The target is a DUF3718 domain-containing protein from Alteromonadales, and the sequence used here may be just one domain of it. The site is a patch of helices and loops where nonpolar side chains lie among charged ones. The binder is a minibinder of 64 residues. Every structure and binding outcome below comes from prediction, and none has been measured.

Target sequence: MYLEKYMKILNIALASAIIATSYNAAATTYQFIPGNDAPGTKLCVEAVSGDLRGYREKIKEYHLKDKTVANKLECNGENIANFAARYDAMNTAVYINKYRKNRVSITDLAALNAKKKDLKDTVIITIN

Starting binder: ENELEREVREAIKEKGATTDKERDEVFEEIFKKRIPNASESEDDRNFIEFLTAEIKQIIKQQNQ

Co-folded model of the target and the binder:
């Protein structure tokens, strides 16, 4: 009786503590500044900002296909899906990654995340 | 800017292509070699138009 009661309380407390600790770890803030007005730079900004609607609207505006952009566009020298994931825009990163010929696993995509757990910094990223 | 865009931009610089006509000739030469199926693929044609606009904008802003 005592052991079973404490095991239930302990499990609830452990789950709550884990969740709270995880939320306190996300400290880095990014500001994304377009380095030029080129169409590819604008697509990179939409992707890394996590603005999936804006990203898809730009694709249509430029008469492109999701597959073409996902395989051929680079942001700051890396594939656009990897770039978005690196800066924590996982919603757009996962969407774009679906259209890649050589799709990266979601685990490997998430592992790119550069966000510093213990820093309360604003980091300015210029997109070219 | 991907590897193809950089190749075109550097070729423009190397050849001293300063007019729109001269730059369009560089675009045509390199894109025809690197994306030879443009006449058969709408997606490739649209991507070439996108790259052309991209490179022209980058060059315009670098000249300011």
């Amino acid at each position: 009786m005592y052991l079973e009661k404490y095991m239930k309380i302990l499990n609830i407390a452990l789950a709550s503590a884990i969740i709270a600790t995880s939320y306190n770890a996300a400290a880095t803030t990014y500001q994304f500044i377009p380095g030029n007005d080129a169409p590819g730079t604008k697509l990179c900004v939409e992707a890394v900002s996590g603005d999936l609607r804006g990203y898809r609207e730009k694709i249509k505006e430029y008469h492109l296909k999701d597959k073409t952009v996902a395989n051929k566009l680079e942001c700051n020298g890396e594939n656009i899906a990897n770039f978005a994931a690196r800066y924590d825009a996982m919603n757009t990163a996962v969407y774009i990654n679906k259209y890649r010929k050589n799709r990266v696993s979601i685990t490997d995509l998430a592992a790119l995340n550069a966000k510093k757990k213990d820093l309360k910094d604003t980091v300015i990223i210029t997109i070219n | 800017e991907n590897e193809l865009e950089r190749e075109v931009r550097e070729a423009i610089k190397e050849k001293g292509a300063t007019t729109d006509k001269e730059r369009d000739e560089v675009f045509e030469e390199i894109f025809k070699k690197r994306i030879p199926n443009a006449s058969e693929s709408e997606d490739d044609r649209n991507f070439i138009e996108f790259l052309t606009a991209e490179i022209k904008q980058i060059i315009k802003q670098q000249n300011q």

The binder initially meets the target mainly through helix 3. Its F50 sits among target P39, G40, L43, Y62, L64 and L73, while its F47 rests on target T68 and K72. Toward one end of that helix, binder D43 lies against target K65 and binder N46 hydrogen bonds to the backbone of target H63. Toward the other, binder E54, Q57, I58 and Q61 follow the target stretch from N36 to G40.

Each candidate carries several mutations, all in the binder, and is compared with the reference, meaning the best design so far. The starting binder is the first reference.

The first candidate combines E1L and F50V, and the predicted effect is negative. No reliable pose emerges, so only the old contacts can guide us. Binder E1 merely grazes the target, whereas F50 fills a largely hydrophobic pocket. Valine is probably too short to reach the same walls.

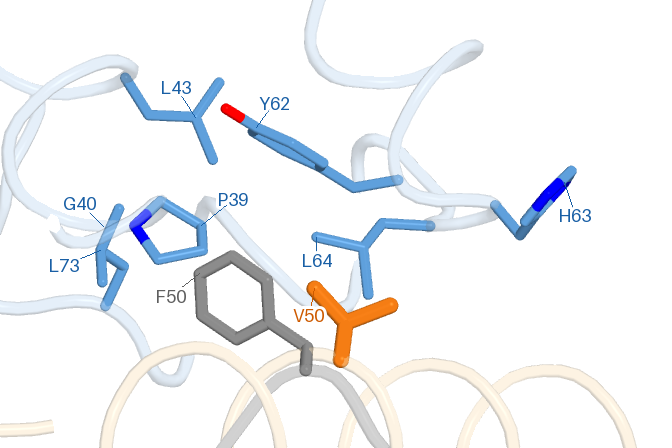
F50V is overlaid on the earlier pose near target P39, L43, Y62, L64 and L73, with the old side chain gray, the new one orange and target residues blue. In every panel, a dashed line is a polar contact in that particular model; some don't hold up in repeat predictions, and the text doesn't count them.

F47L with F50G gives a predicted loss, again without a dependable pose. Glycine offers the pocket no side chain and tends to destabilize a helix, while leucine presents less surface to target T68 and K72. Either change could be responsible.

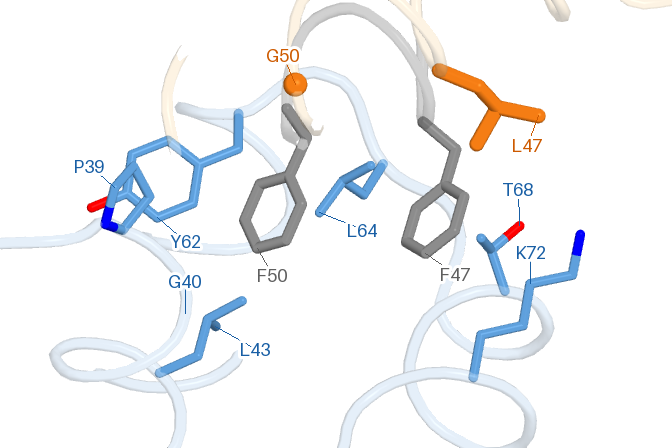
F50G and F47L are overlaid on the earlier pose near target L43, Y62, L64, T68 and K72.

Together, D43F, F50L and E54F are predicted to be harmful, and the binder's placement becomes uncertain. Leucine keeps position 50 hydrophobic but lacks the flat ring. The new phenylalanines replace acidic residues beside target K65 and G40, where their bulk may fit poorly.

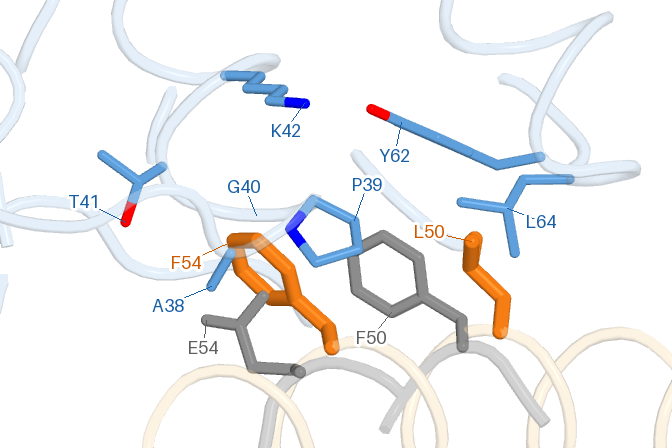
E54F and F50L are overlaid on the earlier pose near target A38, P39, G40, Y62 and L64.

Next come I35F and E54S, for a large predicted gain. Serine keeps the hydrogen bond to the backbone of target G40 and gives up glutamate's packing on A38. Binder F47 now also reaches target L64 and L73, and binder I58 reaches target N36, although binder N2 loses its hold on target K72 and E74.

A shorter side chain at 54 may let helix 3 settle closer. Binder position 35, in a loop, has no stable target contact before or after, but an indirect contribution remains possible. This candidate becomes the reference, carrying both mutations forward.

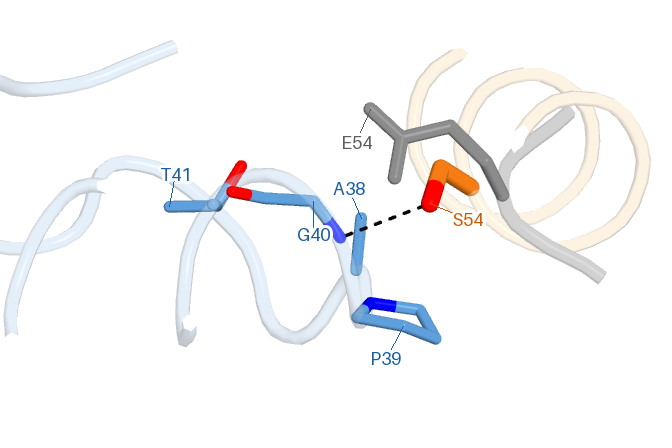
E54S is shown beside target A38, P39, G40 and T41.

Pairing N46L with A53L brings a large predicted loss. Leucine cannot make the hydrogen bond from binder N46 to the backbone of target H63, and it only brushes H63 and L64. At 53, alanine's faint contact with target P39 disappears. The cost could come from poor accommodation of either leucine as well as from the missing bond.

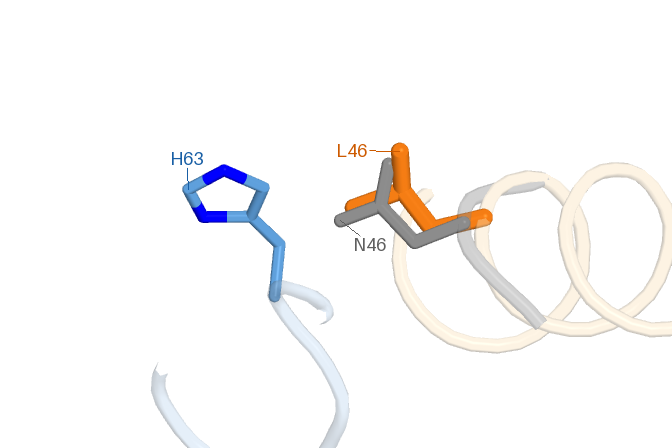
N46L is shown beside target H63.

For E1D and D44V, the predicted effect is negative. Binder D1 forms a backbone-to-backbone hydrogen bond with target G77, but V44 loses the salt bridge that D44 makes with target K72 in the reference. Valine is also a poor helix former, so the cost may be partly structural.

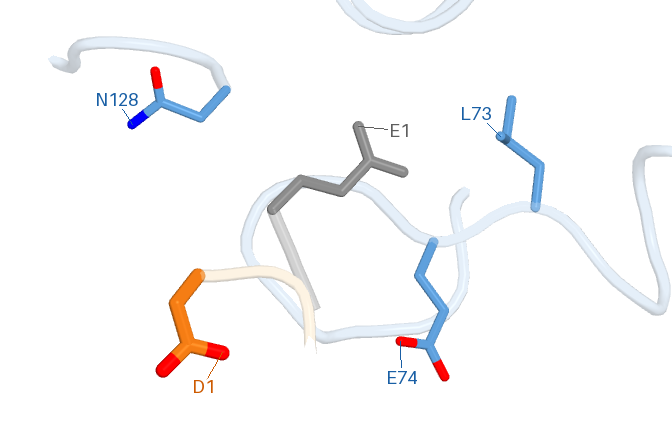
E1D is shown near target L73, E74 and N128.

A53K and Q57Y are predicted to be very harmful. Tyrosine lies on target D37 and A38 just as glutamine does, and lysine finds no lasting partner. One turn further along the helix, however, binder Q61 loses its packing and hydrogen bonds with target D37. The larger residues may be displacing this end of the helix from the target loop.

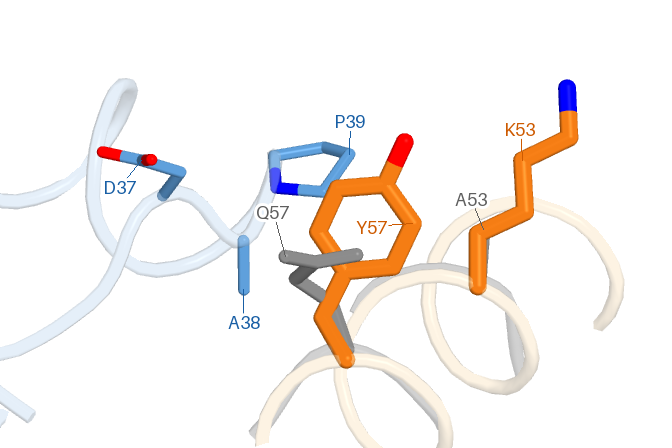
Q57Y and A53K are shown beside target D37, A38 and P39.

The combination of E1K, N2S, N46M and S54D produces a large predicted loss, with no trustworthy pose. Binder positions 1 and 2 have only marginal contacts to lose, but N46 and S54 both hydrogen bond to target backbone. Methionine cannot take over asparagine's role, and aspartate may sit badly so close to target G40.

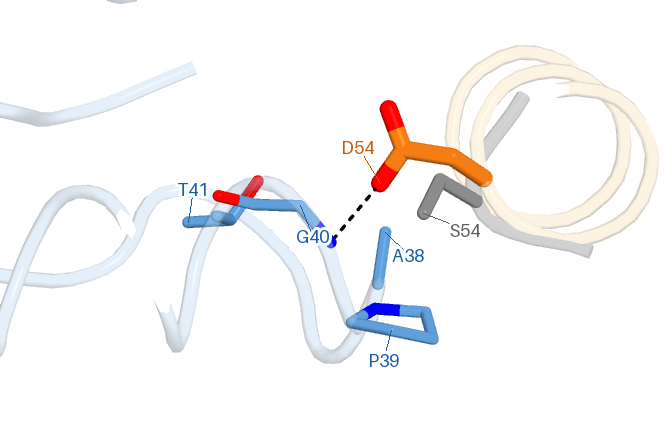
S54D is shown near target A38, P39, G40 and T41.

With F50L and A53F, the predicted effect is strongly negative, and the complex cannot be modelled with confidence. The pair moves an aromatic ring about one helical turn, from the pocket to a position that only skims target P39. A ring there apparently cannot stand in for the one at 50.

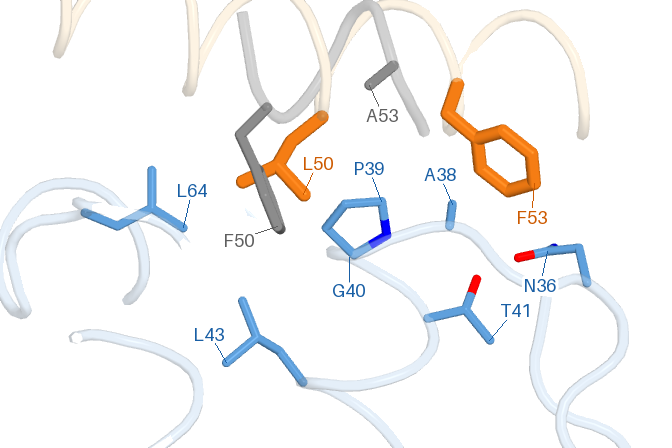
F50L and A53F are shown near target P39, G40, L43 and L64.

E1Y and D43Q lead to a large predicted loss. Locally, little seems amiss: binder Y1 packs against target N128, and binder Q43 still lies on target K65. Elsewhere, binder D44 loses its salt bridge to target K72, and binder F47 slips off target L73. Removing a negative charge near these target lysines may loosen this part of the interface, though the tyrosine could also contribute.

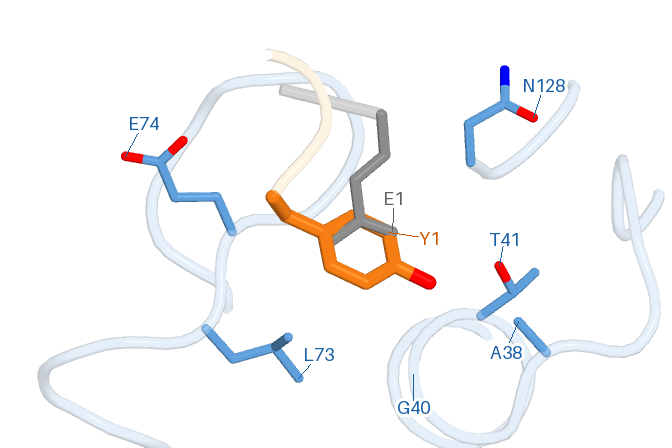
E1Y is shown near target G40, L73, E74 and N128, with the old binder overlaid on the new pose.

Combining D43R with F50I is predicted to be very harmful and leaves no clear pose. Arginine brings a positive charge toward target K65, where repulsion is expected. Isoleucine is hydrophobic, but its branched shape probably fills the pocket less well than phenylalanine.

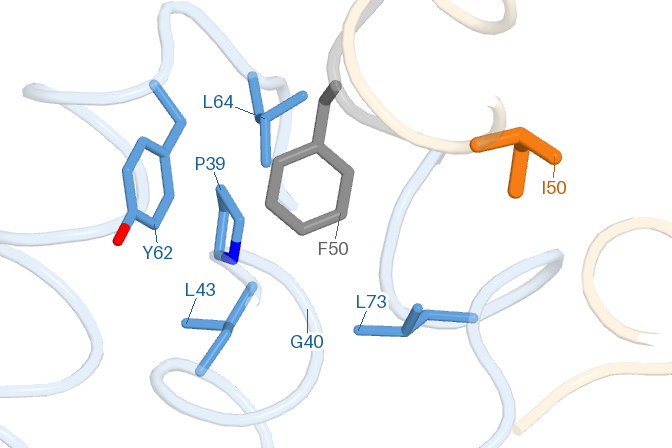
F50I is overlaid on the earlier pose near target P39, L43, Y62, L64 and L73.

E1M, E25A and N46S are together predicted to be harmless, with no clear gain, so the reference stands. Binder M1 packs on target G40 and L73, while position 25 in helix 2 stays out of the interface. Serine at 46 loses the bond to target H63, and binder F47 loses target L64. That hydrogen bond therefore seems dispensable in this setting, perhaps because serine is small or because methionine compensates.

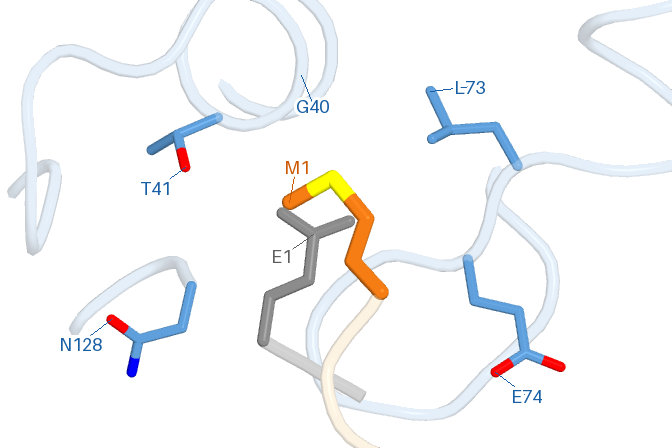
E1M is shown near target G40, L73 and N128, with the old binder overlaid on the new pose.

A large predicted loss follows from D43W and Q57L, and no convincing pose is found. Tryptophan replaces the acid beside target K65 with a bulky ring, and leucine removes a polar group beside target D37. Both edges of the site are polar, which may explain why extra hydrophobic surface does not pay.

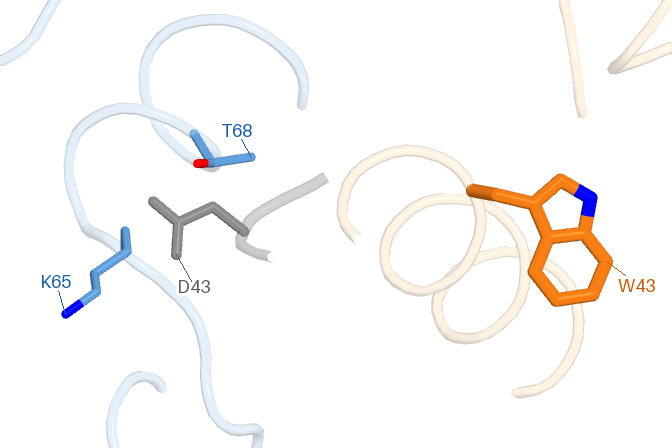
D43W is overlaid on the earlier pose near target K65 and T68.

For E1Y, F47I, S54M and I58L, the predicted effect is strongly negative, with the binding mode unresolved. The set removes the ring that spans target L64, T68, K72 and L73, sacrifices the serine hydroxyl near target G40, and reshapes the contact with target N36 and A38. Too much changes at once to single out a cause.

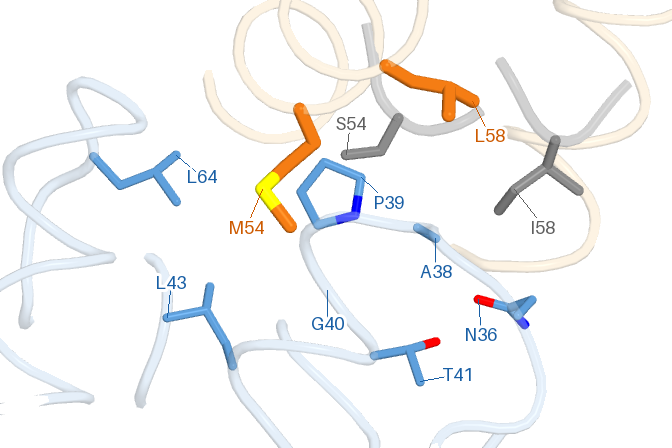
S54M and I58L are shown near target N36, A38, P39 and G40.

I48K with Q61E yields a predicted gain. Binder E61 keeps the packing on target N36 and the hydrogen bond to the backbone of target D37, but loses the other D37 contacts and brings like charges together. Position 48 has no persistent target contact in either form.

Those local changes do not explain the result. Elsewhere, binder R34 forms a salt bridge with target E74, binder F35 meets target K72, and binder N2 meets target N128. These may outweigh the loss of binder D44's salt bridge to target K72. The candidate becomes the reference.

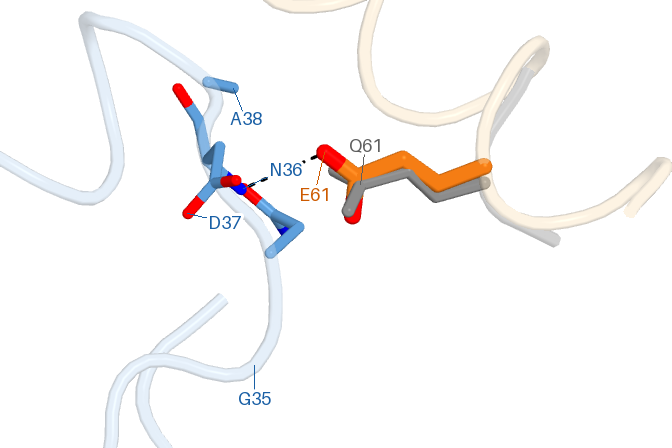
Q61E is shown beside target G35, N36, D37 and A38.

F50V and E61T bring a large predicted loss, and no credible pose remains. Valine again probably underfills the hydrophobic pocket, while threonine may be too short to reach the backbone of target D37.

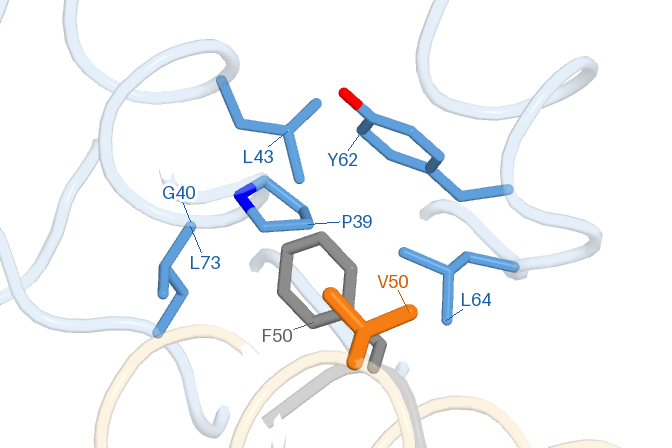
F50V is overlaid on the earlier pose near target P39, L43, Y62, L64 and L73.

D44S, I58V and E61L are predicted to be very harmful. Serine loses the faint contacts with target T68 and K72, and valine only grazes target N36 and A38. Leucine still packs on N36 but cannot hydrogen bond to D37, so relieving the charge repulsion is evidently not enough. Binder N2 and R34 also lose their partners, target N128 and E74, suggesting a wider loosening.

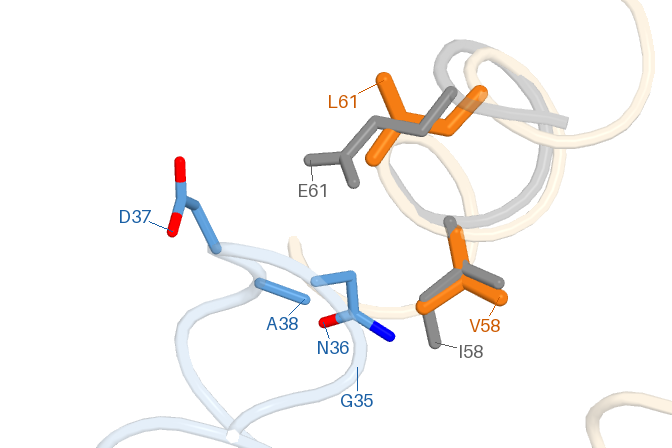
E61L and I58V are shown beside target G35, N36, D37 and A38.

With E1M, D24N, E28S and N37D, the predicted effect is positive. In the current reference, binder E1 packs on target G40 and N128 and hydrogen bonds to target T41, whereas methionine keeps only the N128 contact. Binder positions 24 and 28 in helix 2 and 37 in a loop make no regular contact with the target. The contacts do not account for the gain, and all four mutations pass into the new reference.

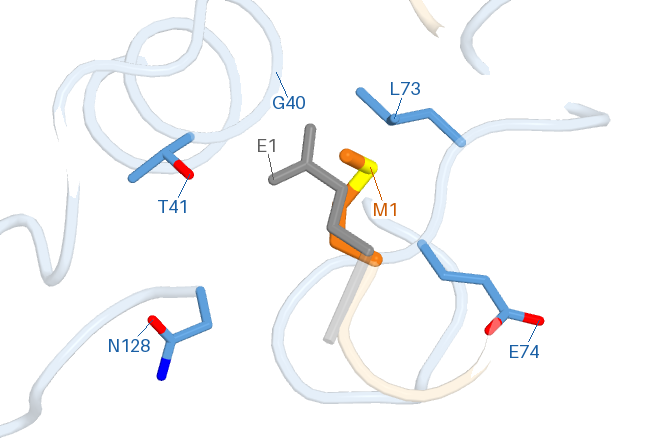
E1M is shown near target G40, T41 and N128.

I12V, E40D and T52L give a predicted gain and are also carried forward. None of these binder positions, in helix 1, a loop and helix 3 respectively, touches the target consistently. Binder M1 shifts from target N128 to G40, and binder N2 adds a hydrogen bond to N128. The effect may be indirect, through the binder's own fold, since leucine favors a helix more than threonine does.

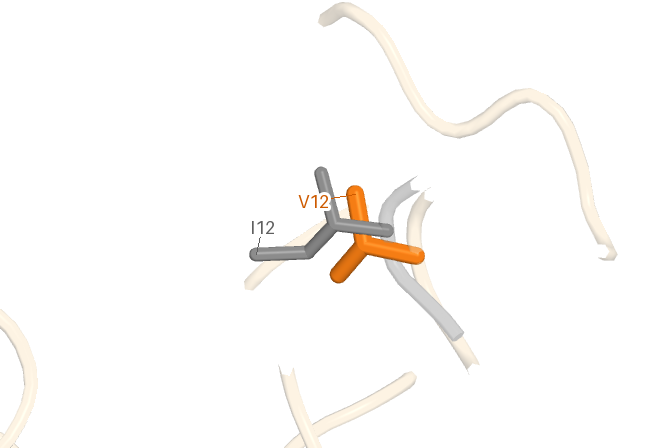
I12V is shown with no target residue close enough to be drawn.

This last candidate is the best overall, with a confidently modelled interface and a large predicted gain over the start. It carries E1M, I12V, D24N, E28S, I35F, N37D, E40D, I48K, T52L, E54S and Q61E.

Final binder: MNELEREVREAVKEKGATTDKERNEVFSEIFKKRFPDASDSEDDRNFKEFLLASIKQIIKEQNQ

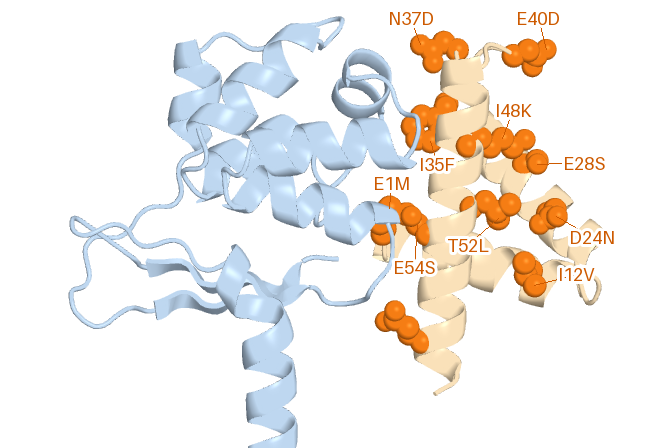
The whole final complex has the target in pale blue, the binder in pale orange, and the side chains that differ from the start as orange spheres.

The predictions favor a binder that presents two aromatic rings from helix 3: F50 in the pocket around target L43, Y62, L64 and L73, and F47 across target L64, T68, K72 and L73. Every candidate replacing either ring loses a reliable pose, though always alongside other mutations.

Around that core, they favor acids at binder 43 and 44, facing target K65 and K72, with the D44 salt bridge present again in the final model. Small residues suit binder 53 and 54, with serine at 54 bonding to the backbone of target G40. Binder Q57 and I58 cover the target loop from N36 to A38, and glutamate or glutamine at 61 reaches the backbone of target D37. At binder 46, a modest polar residue appears sufficient beside target H63.

The changes to avoid, as far as these grouped mutations can show, are aliphatic replacements for the two rings, bulk at 53 or 54, loss of the negative charge at 43, and hydrophobic substitutions at the polar positions 46, 57 and 61.